Shaping a nanobody for a DUF6879 domain-containing protein

The site on this target, a DUF6879 domain-containing protein from Kitasatospora, poses a problem of mixed chemistry. Greasy side chains lie among acidic and basic ones, spread over helix, strand and loop. A binder has to cover the nonpolar parts without stranding polar groups away from water.

The target sequence: MPLRAPDFATLLRGARRTAAHLELRDSYNYTCDAPTVPLIRETVDRGVVLRRARIVAEPLADAMLSAYCAAGESVRWLPRSQASGIALPGKDFWLIDNRLVLFHWYTDNGAWAGHHFTGDPGAVKLCSAAFEAVWTRSLPHRSLLARPS

The starting nanobody: QVQLVESGGGSVQAGGSLRLSCAASGNIRSVIVFGWFRQGPGKEREGVASIVTLDGSTYYTDSVKGRFTISQDNAKNTIYLQMNSLKPEDTAMYFCAGLKDIPSDYITESDVNYWGRGTQVTVSS

Structure prediction before any mutation:
């Protein structure tokens, strides 16, 4: 009989200092595995620094990004054309406290398809470097909203 | 590398209690779940309990819910399994387990990265 694995909410509730989320798709079909806005708010209220960066083909309004920003995330975006020189892990990820990575991926229609939690130091190092490279090149969420499609 | 050393096994009468300890050392920051597995006579190894290192959340197999409690002492890098109301069916070799990778919604024996050597628990009727 297998034991149940932790879910994403469990991992985010355990964050003490930082959580960084790199997003690689233009759009998402938000599912039950995506964090709720109250969970993000509670995490920020505990003093955790939450950063989200999305690599997009073109800037489009996304109501959920707006909600996460309002909940206290620092949200940025980067045009996909400007990400070519960055070594990326090939999956969306959360990096929690620079010690734990949740990789996750999606079906073609943007639905959650799977995940992999790892504490492997190599994976942590790769994701940290990729996130920071994207972050330093990215633009704030307000810039995305200022360019309506 | 992570090393796991169990202790606290022994013999006890049905209805009794035992507390297992698992001392963890090495690169323990890479471990995201600690757990206990057991293997009874003639049975496959099965998961008993697990604890998430980040937030202390715990999970139990149905047969031990309400009787067993897994806990963690971060200052001592030790994982405990408090076993109460023991039954003869709980007789098994108990193994401490460490996981750094969890590729699905469930934890099975094949997911374990680090094993202890085991400690025997024997419950007599």
């Amino acid at each position: 009989m297998p034991l149940r694995a932790p879910d994403f909410a469990t991992l985010l509730r355990g964050a003490r200092r930082t959580a960084a989320h790199l997003e690689l798709r233009d759009s998402y079909n938000y599912t039950c595995d995506a964090p709720t806005v109250p969970l993000i708010r509670e995490t920020v209220d505990r003093g955790v620094v939450l950063r989200r960066a999305r690599i997009v083909a073109e800037p489009l309004a996304d109501a959920m990004l707006s909600a996460y920003c309002a909940a206290g995330e620092s949200v940025r975006w980067l045009p996909r054309s400007q990400a070519s020189g960055i070594a990326l892990p090939g999956k969306d990820f959360w990096l929690i406290d620079n010690r734990l990575v949740l990789f996750h991926w999606y079906t073609d229609n943007g639905a959650w398809a799977g995940h992999h939690f790892t504490g492997d130091p190599g994976a942590v190092k790769l994701c940290s470097a990729a996130f920071e490279a994207v972050w330093t090149r990215s633009l704030p969420h307000r810039s995305l909203l200022a360019r309506p499609s | 590398q992570v090393q796991l050393v169990e202790s606290g096994g022994g013999s006890v009468q049905a209805g009794g209690s035992l507390r297992l300890s698992c001392a963890a050392s090495g690169n323990i920051r890479s471990v995201i779940v600690f757990g206990w597995f057991r293997q009874g006579p003639g049975k496959e190894r099965e998961g008993v309990a697990s604890i998430v290192t980040l937030d202390g959340s715990t999970y139990y197999t149905d047969s031990v819910k309400g009787r067993f409690t897994i806990s963690q002492d971060n200052a001592k890098n030790t994982i405990y399994l408090q076993m109460n109301s023991l039954k003869p069916e709980d007789t098994a070799m108990y193994f401490c387990a460490g996981l750094k990778d969890i590729p699905s919604d469930y934890i099975t024996e094949s997911d374990v990265n680090y094993w202890g050597r085991g400690t025997q628990v024997t419950v007599s009727s």

All structures and changes in binding described here come from computation, not measurement. Numbering runs sequentially along each chain and follows no antibody scheme. Target residues are always marked as such; the rest belong to the nanobody, whose binding loops are CDR1, CDR2 and CDR3. Each candidate is made from the running best, initially the starting nanobody.

Q: In CDR1, S30 grazes target G119 and P121, while in CDR2, L54 rests on target L11, G14 and L100. What do S30G and L54D do?

A: Predicted binding is stronger, and this becomes the running best. D54 forms a salt bridge with target R99 and a backbone hydrogen bond to target R16, while G30 makes only light contact. The V31 backbone also bonds to target R99. Charge pairing is a plausible reason, though neither replacement is tested alone.

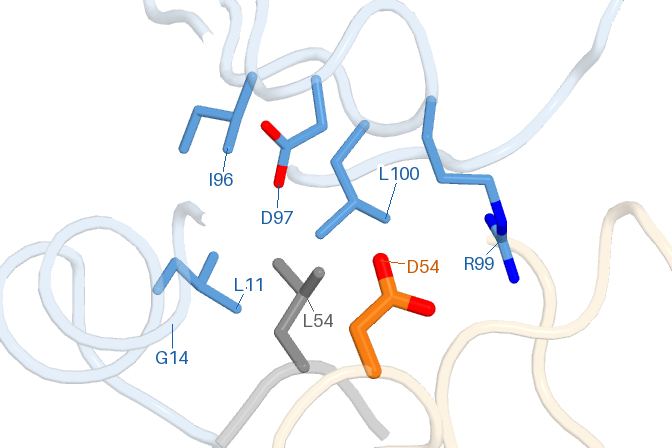
L54D, with the old side chain gray, the new one orange, and target residues including L11, G14 and R99 blue. Each close-up shows one of several predicted models, with close polar atoms joined by dashes; the text counts only contacts that most of the models share.

Q: I32 in CDR1 lies against target L100, F117 and T118, and D54 pairs with target R99. How does a candidate with I32Q and D54E fare?

A: Predicted affinity falls sharply, and no reliable binding arrangement emerges. A polar amide on a greasy patch or an overlong acid could be responsible, but there are no contacts to judge by.

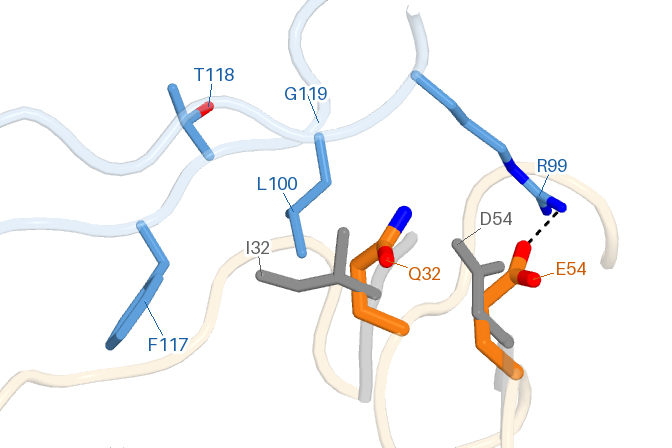
I32Q and D54E, with target R99, L100 and F117.

Q: I32 covers target L100, F117 and T118; in CDR2, V52 meets target P6 and D55 meets target G14. What follows from I32F, V52T and D55H?

A: Computed binding goes down. T52 and H55 keep the old partners, but F32 retains only target L100. The D54 salt bridge disappears, as do backbone bonds to target R99 and T118, suggesting that the combination unsettles the loops.

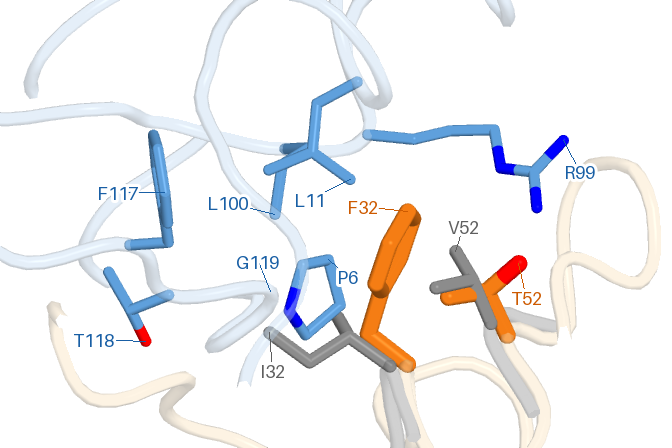
I32F and V52T near target P6, L100 and F117.

Q: R29 in CDR1 bonds through its backbone to target R99, which G30 skims. In CDR3, the K100 backbone bonds to target T118 and G119. What about R29G, G30A and K100E?

A: The modelled interface deteriorates greatly. Those backbone bonds survive, but A30 has no steady contact and E100 sits near target D120. Repulsion between the acids may contribute, as may altered CDR1 flexibility.

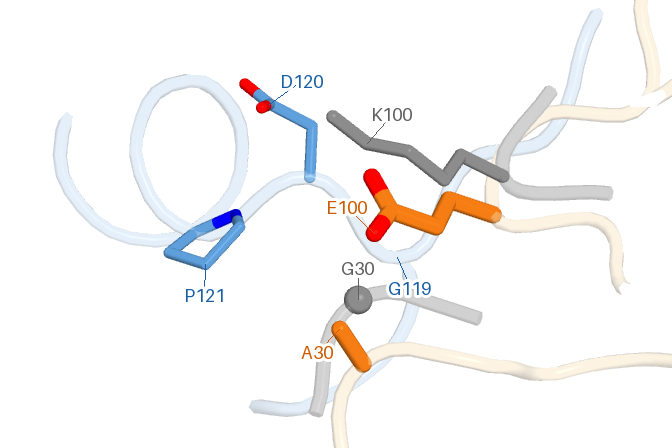
K100E and G30A beside target G119, D120 and P121.

Q: G30 lightly touches target R99 and G119 through P121, and I32 sits on target L100, F117 and T118. What happens with G30Y and I32Y?

A: Predicted binding is weaker. Y30 leans on target G119 and P121, while Y32 keeps target L100 but trades target F117 and T118 for L11 and R99. V31 loses its backbone bond. Fitting both rings may displace CDR1, outweighing a salt bridge gained between K100 and target D120.

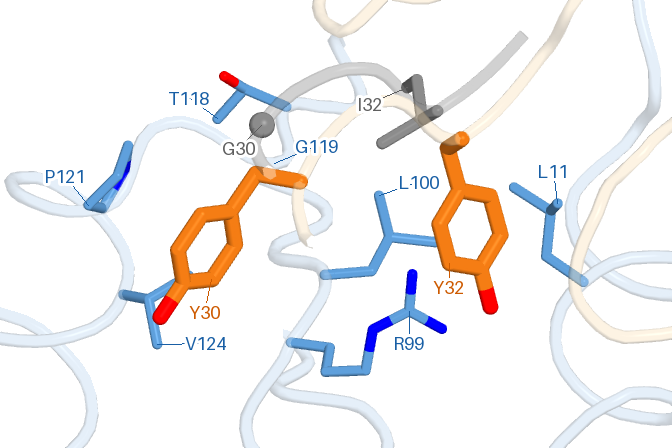
I32Y and G30Y among target L11, R99, L100 and P121.

Q: The R29 backbone bonds to target R99, S50 in CDR2 brushes target L3 and R4, and D55 contacts target G14. Do R29T, S50G and D55N matter?

A: Computed binding is about level, so the running best stays. T29 loses the bond and only grazes target P121, G50 remains marginal, and N55 keeps target G14. The original side chains seem dispensable in this setting.

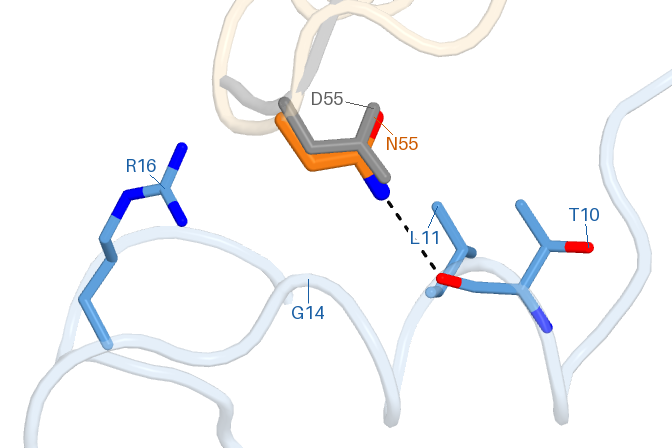
D55N near target T10, G14 and R16.

Q: K100 holds target T118 and G119 through its backbone. What does K100Y do alone?

A: Predicted affinity rises, and the replacement is carried forward. Y100 preserves those bonds and lies against target D120. Elsewhere, D54 takes over target G14 from D55, and the S104 backbone bonds to target H115. The ring probably helps by giving the target loop a broad surface to rest on.

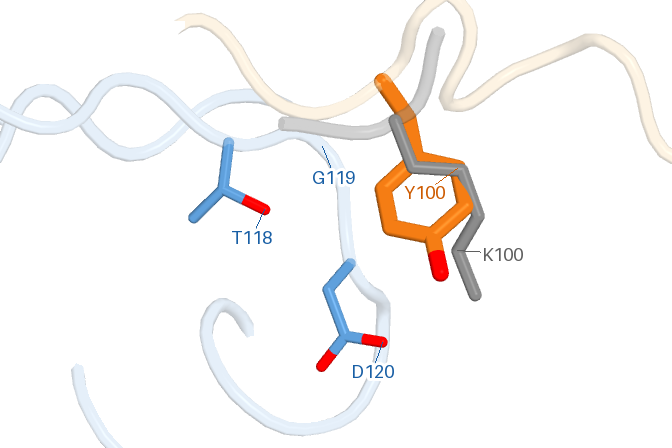
K100Y with target T118, G119 and D120.

Q: D54 touches target G14 and pairs with target R99. What is the effect of D54E, which lengthens the side chain by a carbon?

A: Computed binding goes down steeply. E54 keeps the salt bridge and adds contacts with target L100 and R16, but lies near target D97. The longer acid probably fits poorly beside that like charge.

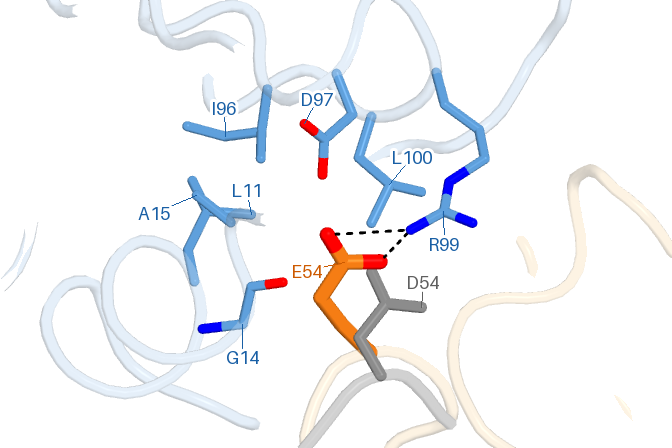
D54E among target G14, D97, R99 and L100.

Q: T53 in CDR2 hardly reaches target R99, while Y100 engages target T118, G119 and D120. What comes of T53Y and Y100N?

A: Predicted binding is much weaker. Y53 remains peripheral, and N100 keeps only the backbone bond to target G119. Losing the ring at 100 is a likely cause, although added bulk at 53 cannot be excluded.

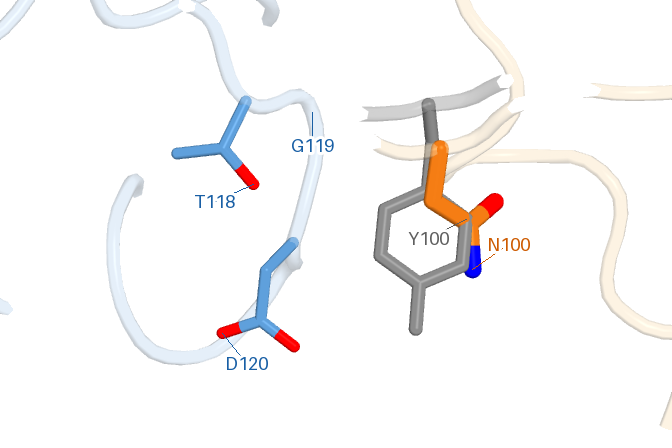
Y100N with target T118, G119 and D120.

Q: D55 now only skims target T10 and G14. In CDR3, P103 grazes target H115 and H116, and Y106 rests on target P2 and R4. How do D55E, P103N and Y106D fare?

A: The modelled interface improves, making this the running best. E55 lies along target T10, R13 and G14, N103 meets target H116, and D106 keeps target P2. R29 gains a hydrogen bond to the backbone of target N98. Glutamate's reach toward a helix bearing arginine may help, but the credit cannot be divided.

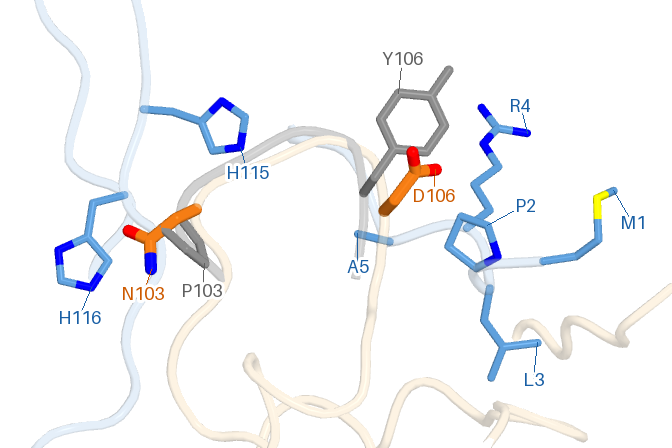
Y106D and P103N near target P2, R4 and H116.

Q: N103 sits against target H116. What does N103K change?

A: Predicted affinity hardly moves, and N103 stays. Lysine makes the same contact, though I107 loses side-chain contact with target L3. This position appears to have no particular need for an amide.

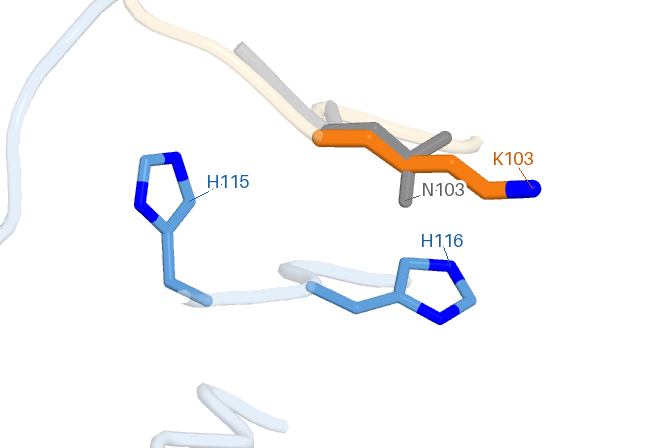
N103K beside target H115 and H116.

Q: R29 now bonds to the backbone of target D97 and N98, and both touches and bonds to target R99. What happens with R29Y?

A: Predicted affinity falls a long way. Y29 still touches target R99, but the hydrogen bonds vanish, along with that of V31. A rigid ring probably cannot mimic arginine's flexible hydrogen bonding. Threonine is tolerated in an earlier combination, so ring bulk or the arginine's newer bonds may explain the difference.

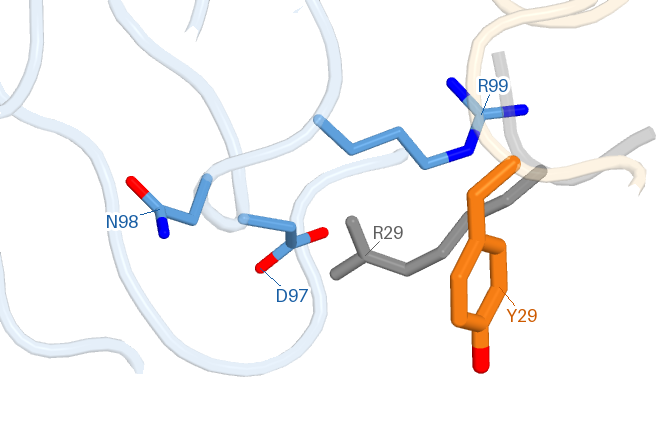
R29Y with target D97, N98 and R99.

Q: Y59 in CDR2 contacts target R4, Y100 engages target T118 through D120, and S104 in CDR3 brushes target A5 and H115. What about Y59E, Y100F and S104L?

A: Computed binding is essentially unchanged, and none is kept. E59 and L104 have the same partners as before, while F100 retains only the bond to target G119. An aromatic ring may suffice there, or the other replacements may offset a loss.

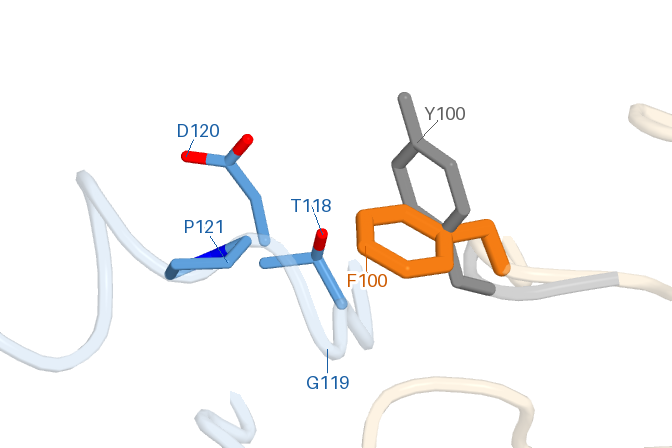
Y100F near target T118, G119 and D120.

Q: D105 in CDR3 bonds backbone to backbone with target A5. What does the charge reversal D105K do?

A: Predicted binding holds steady, and the running best stands. K105 makes the same bond, which presumably depends little on the side chain.

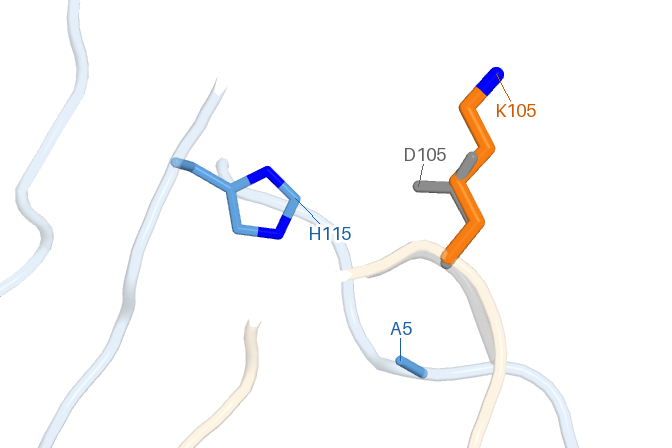
D105K beside target A5 and H115.

Q: With N103 on target H116 and D105 bonded to target A5, what results from combining N103D and D105K?

A: The modelled interface is about as good as before, and neither is adopted. Both contacts persist, suggesting that charge matters little at these positions.

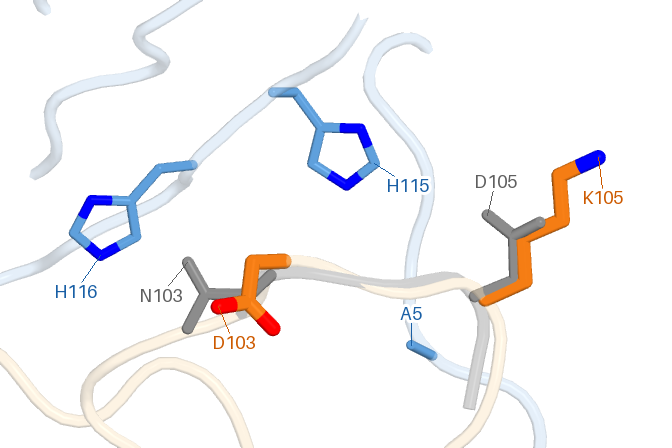
D105K and N103D with target A5, H115 and H116.

Q: The V31 backbone in CDR1 bonds to target R99, E55 lines target T10, R13 and G14, and Y100 covers target G119 and D120. How do V31E, E55H and Y100N turn out?

A: Computed binding goes far down. E31 and N100 keep their backbone bonds, but the ring's contacts are gone. H55 shifts to target L11, G14 and L100, and R29 lets go of target D97 and N98. Any of these changes could contribute.

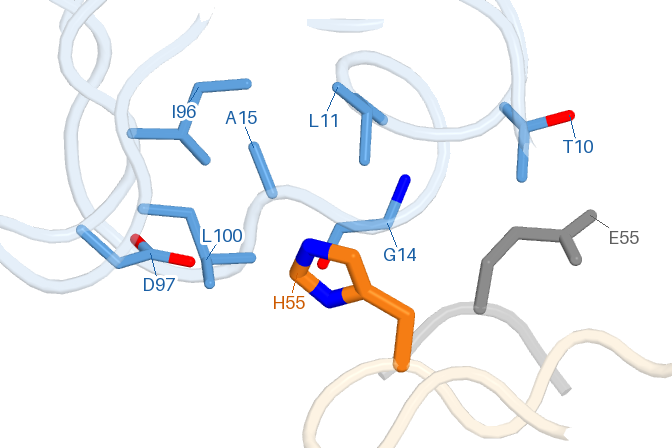
E55H among target T10, L11, G14 and L100.

Q: V52 nestles against target P6 and T10, while S104 lightly meets target A5 and H115. What do V52Q and S104I bring?

A: The modelled interface deteriorates severely, and the nanobody cannot be placed with confidence. Since leucine is tolerated at 104 in another combination, suspicion falls on the longer, polar glutamine at 52, though this remains an inference.

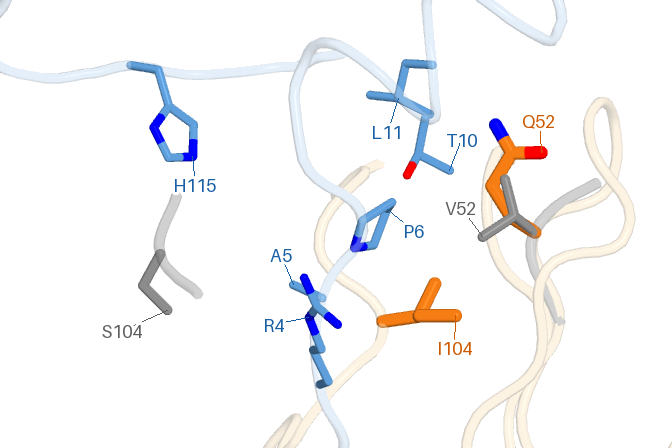
V52Q and S104I laid onto the earlier design's pose, near target A5, P6, T10 and H115.

Q: I32 is surrounded by target L11, L100, F117 and T118. What does I32F do by itself?

A: Predicted affinity is much the same, so I32 stays. F32 reaches the same residues, while I102 loses side-chain contact with target F117. The patch seems to accept either hydrophobic shape, so the earlier setback involving I32F may reflect its companion replacements or its different background.

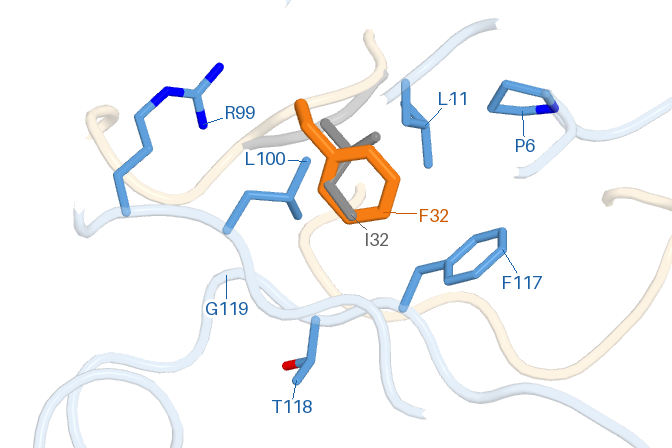
I32F among target L11, L100, F117 and T118.

The best design overall carries S30G, L54D, D55E, K100Y, P103N and Y106D. Its predicted binding is much stronger than that of the starting nanobody, and its interface is modelled with confidence.

Its sequence: QVQLVESGGGSVQAGGSLRLSCAASGNIRGVIVFGWFRQGPGKEREGVASIVTDEGSTYYTDSVKGRFTISQDNAKNTIYLQMNSLKPEDTAMYFCAGLYDINSDDITESDVNYWGRGTQVTVSS

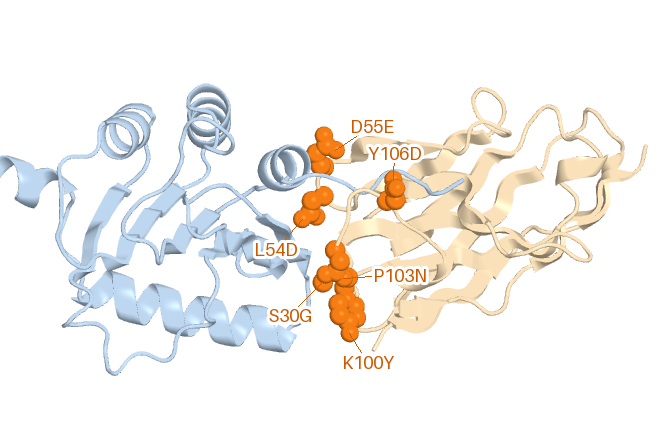
The whole final complex, with the target pale blue, the binder pale orange and side chains that differ from the start as orange spheres.

For this target, the predictions favor a nonpolar center: isoleucine or phenylalanine at 32 against target L11, L100 and F117, with V33 and V52 on target P6. Around it, they favor arginine at 29 for the backbone of target D97 and N98, a short acid at 54 for target R99, and an aromatic ring at 100 beside target G119 and D120. Glutamate at 55 appears to suit the helix, though it is never tested alone.

CDR3 supplies hydrogen bonds, from D101 to target H116 and T118, and from the backbones of I102, D105 and I107 to target F117, A5 and L3 respectively. Positions 103 and 105 tolerate either charge. The predictions argue most clearly against glutamate at 54 and tyrosine at 29. On the weaker evidence of combined replacements, they also disfavor polar groups at 32 or 52, and glutamate or asparagine at 100.